# Walking a nanobody across a helical face of a Gorganvirus protein

The target is the swarming motility protein from Gorganvirus, possibly just one domain of it. The binder is a nanobody of 113 residues, and both chains are numbered sequentially from the first residue shown.

Target sequence: MTIQSFRGEYRWLSNFFKCDVELWGQKFNTVENAYQSSKCDNMTDWLMMVNCNTPSEAKSKGRLISIRKDFDSIKLNIMYELLLQKFSDPYFKNKLIQTGNRLIIEGNRWGDTYWGMCNGVGDNHLGKLIMKIRTELIE

Starting binder sequence: EVQLVESGGGVVQPGGSLRLSCVASRIPLSRLTMAWYRQTPGNQRDWLATIFPTGSIKYADSVKGRFTVSRDNAKNTVYLQMNSLRPEDTALYYCRDLVNDYWGQGTLVTVSS

Predicted complex (target, then binder):
Amino acid sequence: MTIQSFRGEYRWLSNFFKCDVELWGQKFNTVENAYQSSKCDNMTDWLMMVNCNTPSEAKSKGRLISIRKDFDSIKLNIMYELLLQKFSDPYFKNKLIQTGNRLIIEGNRWGDTYWGMCNGVGDNHLGKLIMKIRTELIE
Amino acid sequence: EVQLVESGGGVVQPGGSLRLSCVASRIPLSRLTMAWYRQTPGNQRDWLATIFPTGSIKYADSVKGRFTVSRDNAKNTVYLQMNSLRPEDTALYYCRDLVNDYWGQGTLVTVSS
């Protein structure tokens, strides 16, 4: 059975779910906080972003910062690095392995067709990276 | 599409050192998640180390302390410094663009007395 969204029993798959990740020596409490902070091209924006208390605040403020020029070309690799840290934690690793070979789709209603799918349309890069890591963790 | 070429393999005595190079073209290495693997005949490729765009590095337990990864962005080259080599390190060594799944051709390392 396909996992079609990161809600309910699958909320732990969401980038908004609390986990311990690190980027450039800075610890973050969610993948979303770290990902949005990775967009910065200057120290002032970086300090503002690392002080966000919630992933919602990080997402909102991530729209206001000066975005590094190469972000579109690096964002897939940044997300992979963060997700690998999250799912290497025993709690998340165990839950991810238990999904077996199920298709994982980040279904959303807000139109994100790069990371997820909306109305059956999208590249689902977030789901693809999570499934890639699931395979890598099983060996 | 990145192109990857490994070099620096050769024959070395046990306890010796060797530095492998992986030169990338068409895409800056600072944007890529690069990994080193090795393979012995009849076996799957074993992961050794990964360097991320951030410069963070992870190592397999089997090589931690003996192998060091580094990156020179100006030369678009990632390195694997191998110290205290043992006969069981004899293998074909590959670099890989881990996220996009591109592999180099490999470079052979032989550790024998």
């Amino acid at each position: 059975m396909t996992i079609q969204s990161f809600r309910g029993e699958y909320r732990w798959l969401s980038n908004f779910f609390k986990c311990d990740v690190e980027l450039w020596g800075q610890k973050f409490n969610t993948v979303e906080n770290a990902y949005q902070s990775s967009k910065c091209d200057n120290m002032t924006d970086w300090l503002m972003m690392v002080n966000c208390n919630t992933p919602s605040e990080a997402k909102s403020k991530g729209r206001l910062i000066s975005i590094r020029k190469d972000f579109d070309s690096i964002k897939l690799n940044i997300m992979y690095e963060l997700l690998l840290q999250k799912f290497s934690d025993p709690y998340f690793k165990n839950k991810l392995i238990q999904t077996g070979n199920r298709l994982i789709i980040e279904g959303n209603r807000w139109g994100d067709t790069y990371w997820g799918m909306c109305n059956g349309v999208g590249d689902n890069h977030l789901g693809k990276l999570i499934m890639k890591i699931r395979t890598e963790l099983i060996e | 599409e990145v192109q990857l070429v490994e070099s620096g393999g050769g024959v070395v005595q046990p306890g010796g050192s060797l530095r492998l190079s992986c030169v990338a073209s068409r895409i800056p290495l600072s944007r890529l998640t690069m990994a080193w693997y090795r393979q012995t005949p009849g076996n799957q490729r074993d992961w050794l180390a990964t360097i991320f765009p951030t410069g963070s590095i992870k190592y397999a337990d089997s090589v931690k302390g003996r192998f060091t990864v580094s990156r020179d962005n100006a030369k678009n080259t990632v390195y694997l410094q191998m110290n205290s080599l043992r006969p069981e390190d004899t293998a074909l060594y590959y670099c890989r663009d881990l996220v996009n799944d591109y592999w180099g051709q490999g470079t052979l390392v032989t550790v024998s007395s």

Nothing here has been measured in a lab: the structures are modelled, and each effect is called from how a structure prediction model rates the interface.

In the starting model, the binder sits on a mostly helical face of the target. From CDR1, R31 hydrogen-bonds to target S73, and T33 hydrogen-bonds to target N77 and lies against Y80. From CDR2, F52 rests on Y80, E81 and L84, P53 covers I74 and N77, and T54 reaches L23, W24 and E81. From CDR3, L98 and V99 meet Y80, while R96 lies near K132, another positive charge. Each mutant below changes the best design so far, called the baseline.

1. The first mutation is K58R, in CDR2. K58 sits at the edge of the interface, making only slight contact with target L84 and S88. Versus the baseline, the K58R mutant is probably an equally good binder, by prediction, so the baseline stays. R58 now lies against L84, and the binder's S56 gains a hydrogen bond to E81. Both residues are long and positively charged, which may be why little changes.

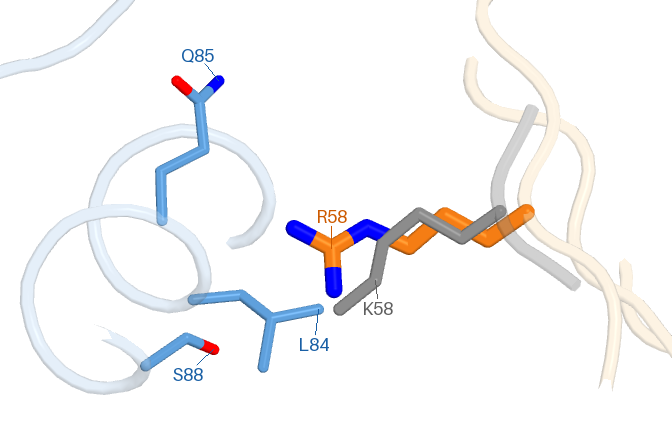
Close-up of K58R, with the old side chain in gray, the new one in orange and target residues L84, Q85 and S88 in blue. Dashes in these pictures mark polar contacts in a single prediction; the text follows the consensus of the predictions, so the two can differ.

2. The next mutation is L98Y, in CDR3. L98 packs against target Y80, and its backbone hydrogen-bonds to K132. With L98Y as the mutant and the baseline as reference, the predicted result is far worse, and the baseline is kept. The model finds no placement it trusts, so there are no new contacts to interpret, and the old ones don't show why tyrosine fails.

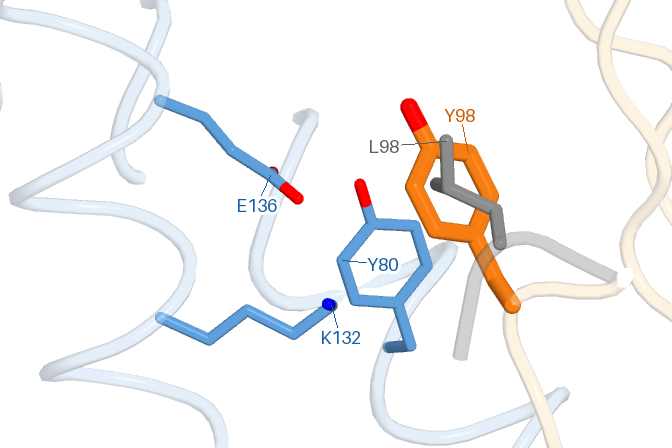
Close-up of L98Y, laid onto the earlier design's pose, with target residues Y80, K132 and E136.

3. R96D reverses a charge in CDR3. R96 lies close to target K132, where two positive charges should repel. Relative to the baseline, R96D is predicted to strongly disfavor complex formation with the target, and it is dropped. The modelled complex has no reliable arrangement. Simple charge pairing would favor aspartate beside K132, so the listed contacts don't explain this result.

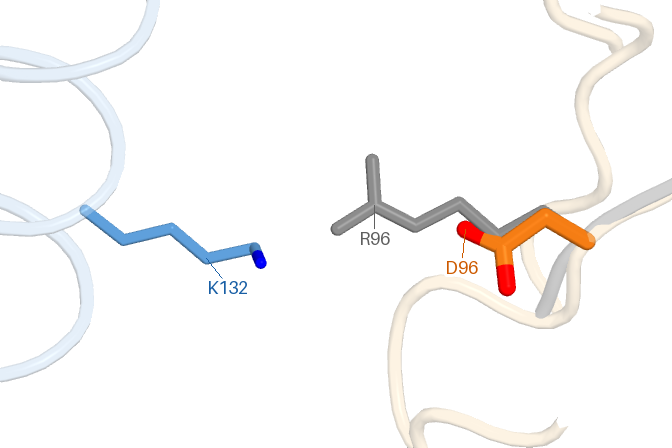
Close-up of R96D, laid onto the earlier design's pose, with target residue K132.

4. R96K revisits that position but keeps the positive charge near target K132. In the R96K mutant, the binder's predicted hold on the target is unchanged, and the baseline stands. K96 remains near K132, while the binder's D101 gains a salt bridge to that same lysine. Keeping the charge at 96 probably accounts for the similar result; the added salt bridge brings no clear predicted gain.

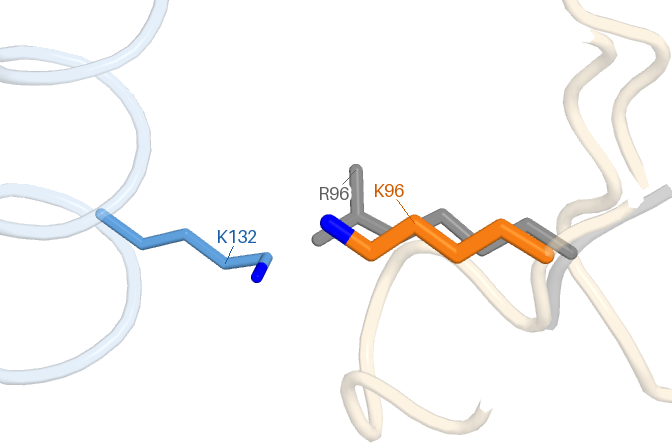
Close-up of R96K, with target residue K132.

5. T54I, in CDR2, swaps a hydroxyl for a larger hydrophobic side chain. T54 touches target L23, W24 and E81, and hydrogen-bonds to E81. What T54I does, basically, is reduce predicted binding by a wide margin, so T54 stays. I54 still touches all three residues but loses the hydrogen bond. That loss may contribute, since isoleucine has no polar group to offer E81.

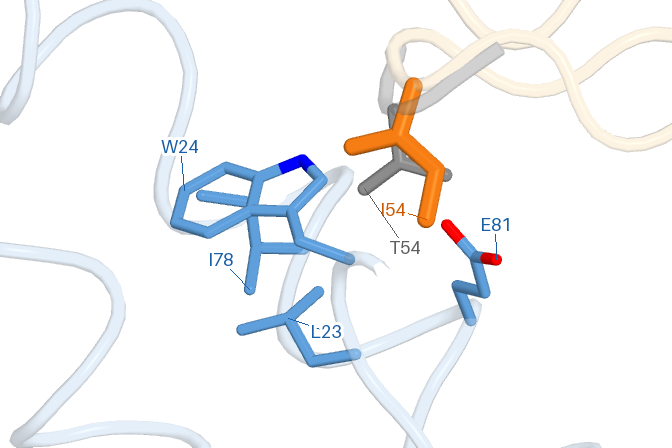
Close-up of T54I, with target residues L23, W24, I78 and E81.

6. R31S shortens a CDR1 side chain. R31 hydrogen-bonds to target S73 and packs on it, while its backbone hydrogen-bonds to N77. As for R31S on this binder, it is predicted to bind the target more tightly, and it becomes the new baseline. S31 keeps all those contacts and adds packing on I74. A small polar side chain probably fits closely here without giving up the hydrogen bond.

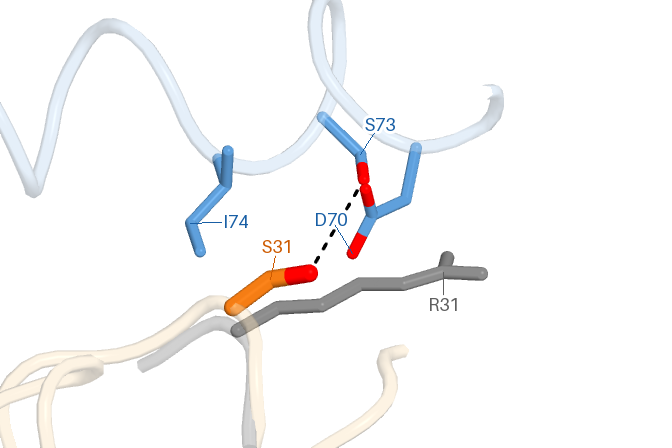
Close-up of R31S, with target residues D70, S73 and I74.

7. T54Y, now built on the S31 baseline, puts a large aromatic ring in CDR2. T54 packs on target W24 and E81 and hydrogen-bonds to E81. Versus the baseline, the T54Y mutant is probably a much weaker binder, by prediction, and is set aside. Y54 turns to R68 and D70, hydrogen-bonding to both, and packs on W24, R68 and I74. Meanwhile T33 loses its packing on Y80, F52 on L84 and P53 on I74. The ring's bulk may disturb these neighbors.

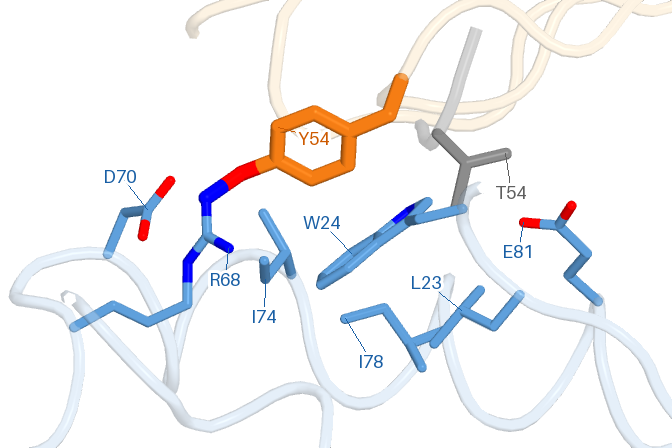
Close-up of T54Y, with target residues L23, W24, R68, D70, I74, I78 and E81.

8. T33G removes a CDR1 side chain. T33 hydrogen-bonds to target N77 through both side chain and backbone, and packs on Y80. With T33G as the mutant and the baseline as reference, the predicted result is far worse, and T33 is retained. The model settles on no dependable pose. Glycine can supply neither the hydroxyl nor the packing, which probably matters.

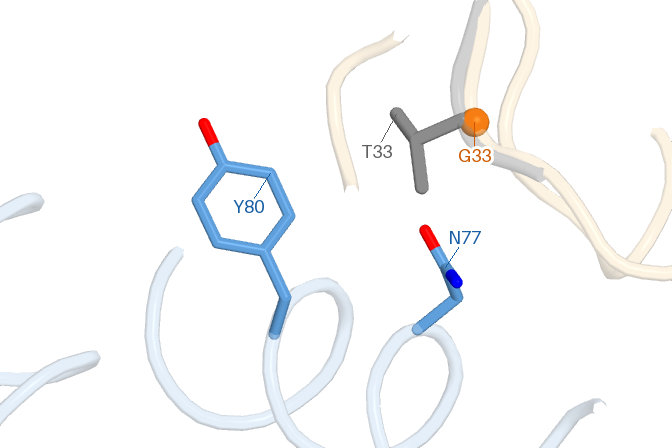
Close-up of T33G, laid onto the earlier design's pose, with target residues N77 and Y80.

9. S31G strips the side chain from the serine now in the baseline. S31 hydrogen-bonds to target S73, packs on S73 and I74, and uses its backbone to hydrogen-bond to N77. Relative to the baseline, S31G is predicted to strongly disfavor complex formation with the target, so S31 remains. G31 makes only faint contact with I74 and N77. T54 gains packing on L23, but P53 loses I74. The missing polar side chain is a likely part of the cause.

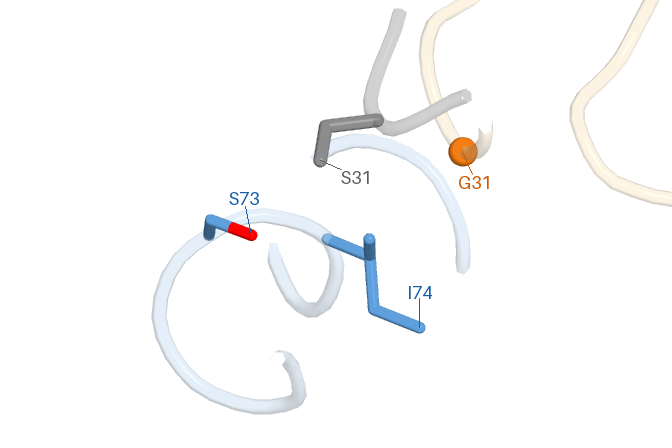
Close-up of S31G, with target residues S73 and I74.

10. T33P returns to the CDR1 threonine that hydrogen-bonds to target N77 and packs on Y80. In the T33P mutant, the binder's predicted hold on the target is much weaker, and the baseline is unchanged. Again, no trustworthy pose emerges. Proline lacks the hydroxyl and restricts the backbone, so either change could plausibly interfere with the contacts to N77.

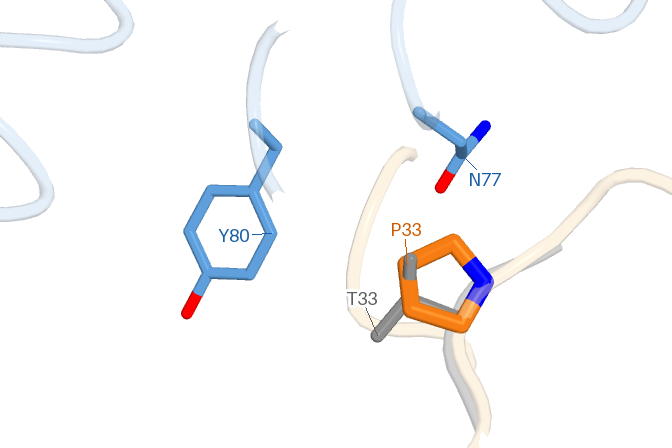
Close-up of T33P, laid onto the earlier design's pose, with target residues N77 and Y80.

11. P53F places an aromatic ring in CDR2, where P53 packs on target I74 and N77. What P53F does, basically, is reduce predicted binding by a large amount, and P53 is kept. F53 actually touches more of the target, adding W24 and I78, and D101 gains a salt bridge to K132. But S31 loses its hydrogen bond to S73, and T33 its packing on Y80. The bulky ring may be displacing the neighboring loop.

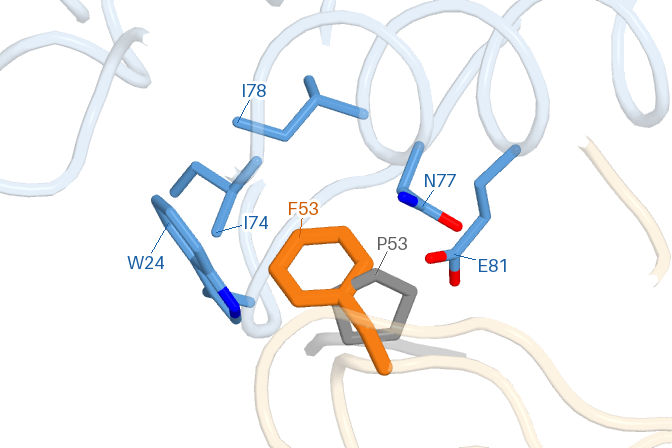
Close-up of P53F, with target residues W24, I74, N77, I78 and E81.

12. F52T replaces the CDR2 aromatic that packs on target Y80, E81 and L84. As for F52T on this binder, it is predicted to bind the target far more loosely, and it is not carried forward. The model offers no pose firm enough to read. Threonine is much smaller and has no ring, so it probably cannot cover the same surface.

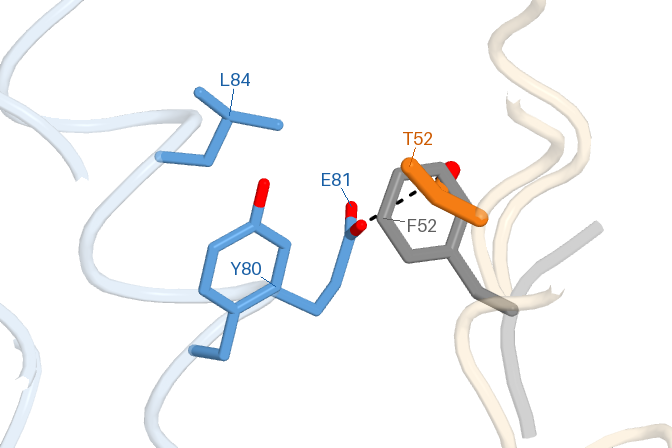
Close-up of F52T, with target residues Y80, E81 and L84.

13. S30A removes a hydroxyl from CDR1. S30 lies at the margin, only just reaching target I74. Versus the baseline, the S30A mutant is probably an equally good binder, by prediction, and the baseline stays as it was. A30 keeps the same slight contact. With no hydrogen bond to the target at stake, the hydroxyl is probably dispensable.

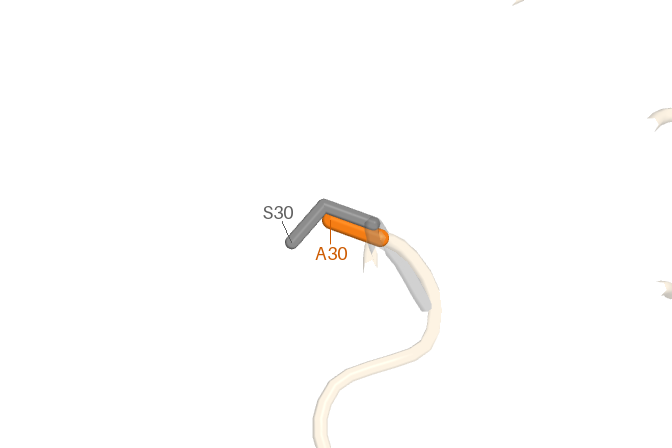
Close-up of S30A, where no target residue is close enough to be drawn.

14. P53Y tries an aromatic ring with a hydroxyl where P53 packs on target I74 and N77. With P53Y as the mutant and the baseline as reference, the predicted result is far worse, and P53 stays. Y53 adds packing on I78 and a hydrogen bond to R68, yet S31 loses its hydrogen bond to S73. As with phenylalanine, the ring's size may be the problem, despite the extra contacts.

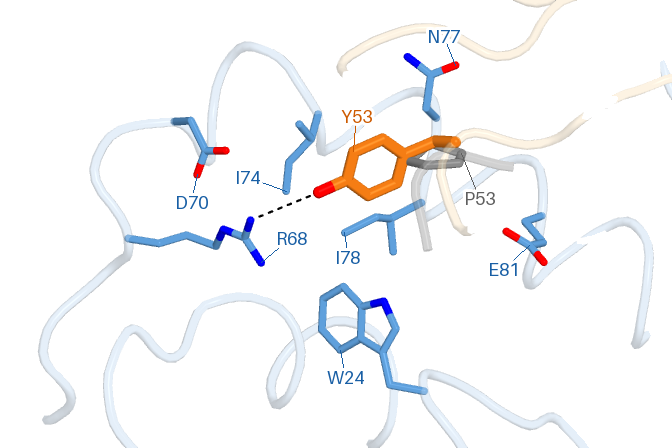
Close-up of P53Y, with target residues W24, R68, D70, I74, N77, I78 and E81.

15. L98R puts a positive charge in CDR3, where L98 packs on target Y80 and its backbone hydrogen-bonds to K132. Relative to the baseline, L98R is predicted to favor complex formation with the target, and it joins S31 in the new baseline. R98 keeps both contacts and adds a hydrogen bond to Y80 and a salt bridge to E136. D101 also gains a salt bridge to K132. The attraction between R98 and acidic E136 is a likely contributor.

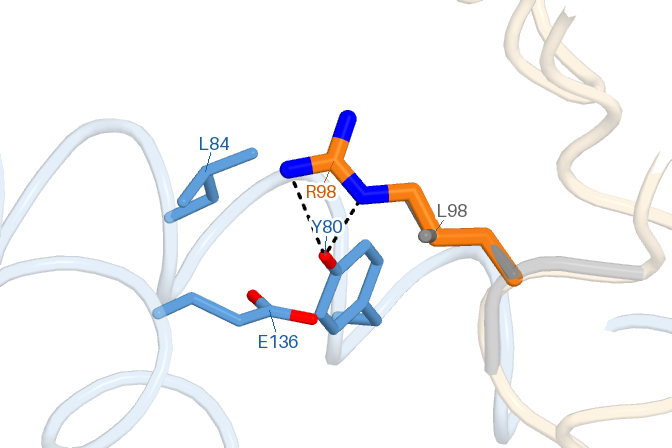
Close-up of L98R, with target residues Y80, L84 and E136.

16. T54L tests a hydrophobic side chain in CDR2 on this newer baseline. T54 packs on target W24 and E81, hydrogen-bonds to E81, and makes a backbone hydrogen bond to W24. In the T54L mutant, the binder's predicted hold on the target is unchanged, so T54 is kept. L54 gives up E81 but packs on L23, W24 and I78, keeping the backbone bond; S31 loses its hydrogen bond to S73. The added hydrophobic packing may offset the lost polar contacts.

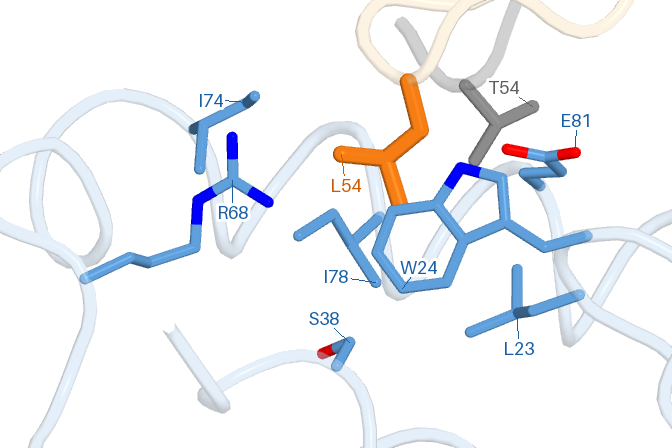
Close-up of T54L, with target residues L23, W24, S38, R68, I74, I78 and E81.

17. S56G removes a small CDR2 side chain that only grazes target E81. What S56G does, basically, is reduce predicted binding, plainly though not drastically, and S56 stays. G56 has no lasting contact with the target. So slight a contact hardly explains the drop; glycine's extra backbone flexibility is one possible reason.

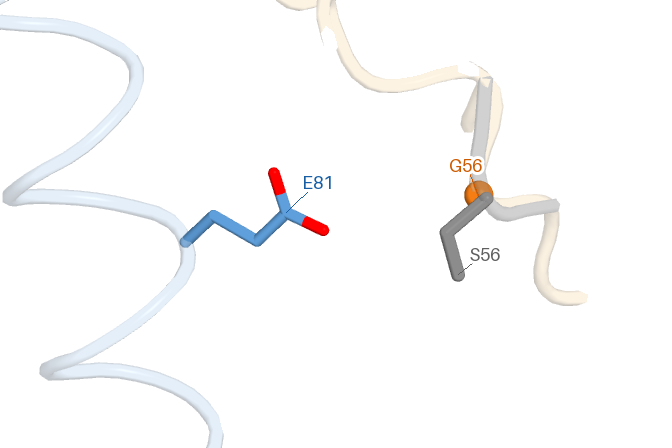
Close-up of S56G, with target residue E81.

18. P53V puts a compact, branched hydrophobic residue where P53 packs on target I74 and N77. As for P53V on this binder, it is predicted to bind the target more tightly, and it becomes the new baseline. V53 keeps both contacts and adds I78. S31 gains packing on S73 while losing it on I74. Valine probably adds hydrophobic contact without the bulk of an aromatic ring.

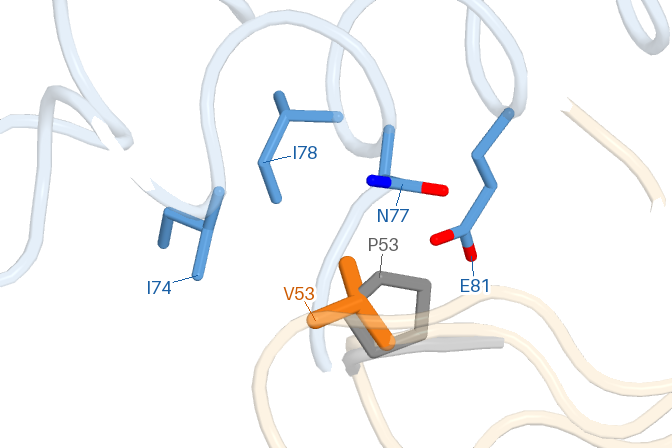
Close-up of P53V, with target residues I74, N77, I78 and E81.

The best design overall carries R31S/L98R/P53V and is predicted to bind far better than the starting design.

Final binder sequence: EVQLVESGGGVVQPGGSLRLSCVASRIPLSSLTMAWYRQTPGNQRDWLATIFVTGSIKYADSVKGRFTVSRDNAKNTVYLQMNSLRPEDTALYYCRDRVNDYWGQGTLVTVSS

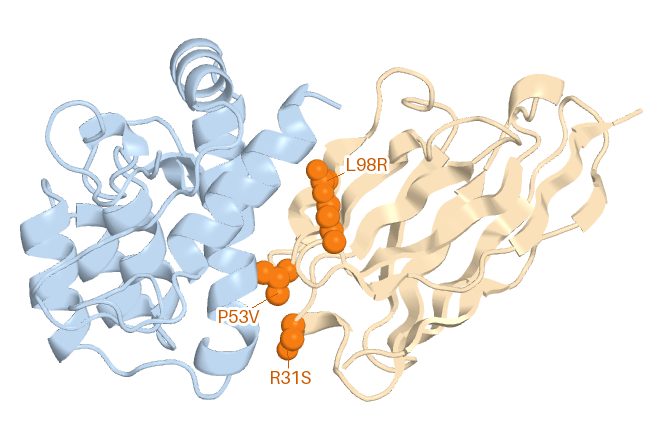
The whole final complex, with the target in pale blue, the binder in pale orange and the side chains that differ from the start as orange spheres.

What does this target want from a binder? The predictions favor a close fit along the helical face from S73 to L84, with charged contacts at K132 and E136. At 31, they favor a small polar residue: serine does better than arginine, and much better than glycine. T33 appears important for reaching N77 and Y80, and neither glycine nor proline replaces it. At 52, keep the aromatic ring over Y80, E81 and L84; threonine is a poor substitute.

Position 53 favors compact hydrophobic packing on I74, N77 and I78. Valine is preferred to proline, while phenylalanine and tyrosine are best avoided. Position 54 is subtler: threonine and leucine score alike, but isoleucine and tyrosine do much worse. Leucine was tried on a later baseline than the other two, so the comparison is not clean, and losing the E81 hydrogen bond is not always costly.

In CDR3, arginine at 98 is favored near Y80 and E136, whereas tyrosine is not. Keep a positive charge at 96, even though K132 is nearby and the reason is unclear. The D101 salt bridge to K132 appears in mutants with very different outcomes, so it is no guarantee of success. Positions 30 and 58 tolerate the similar residues tried, and 56 favors serine over glycine. Above all, a new contact is worth little if it costs the neighboring ones.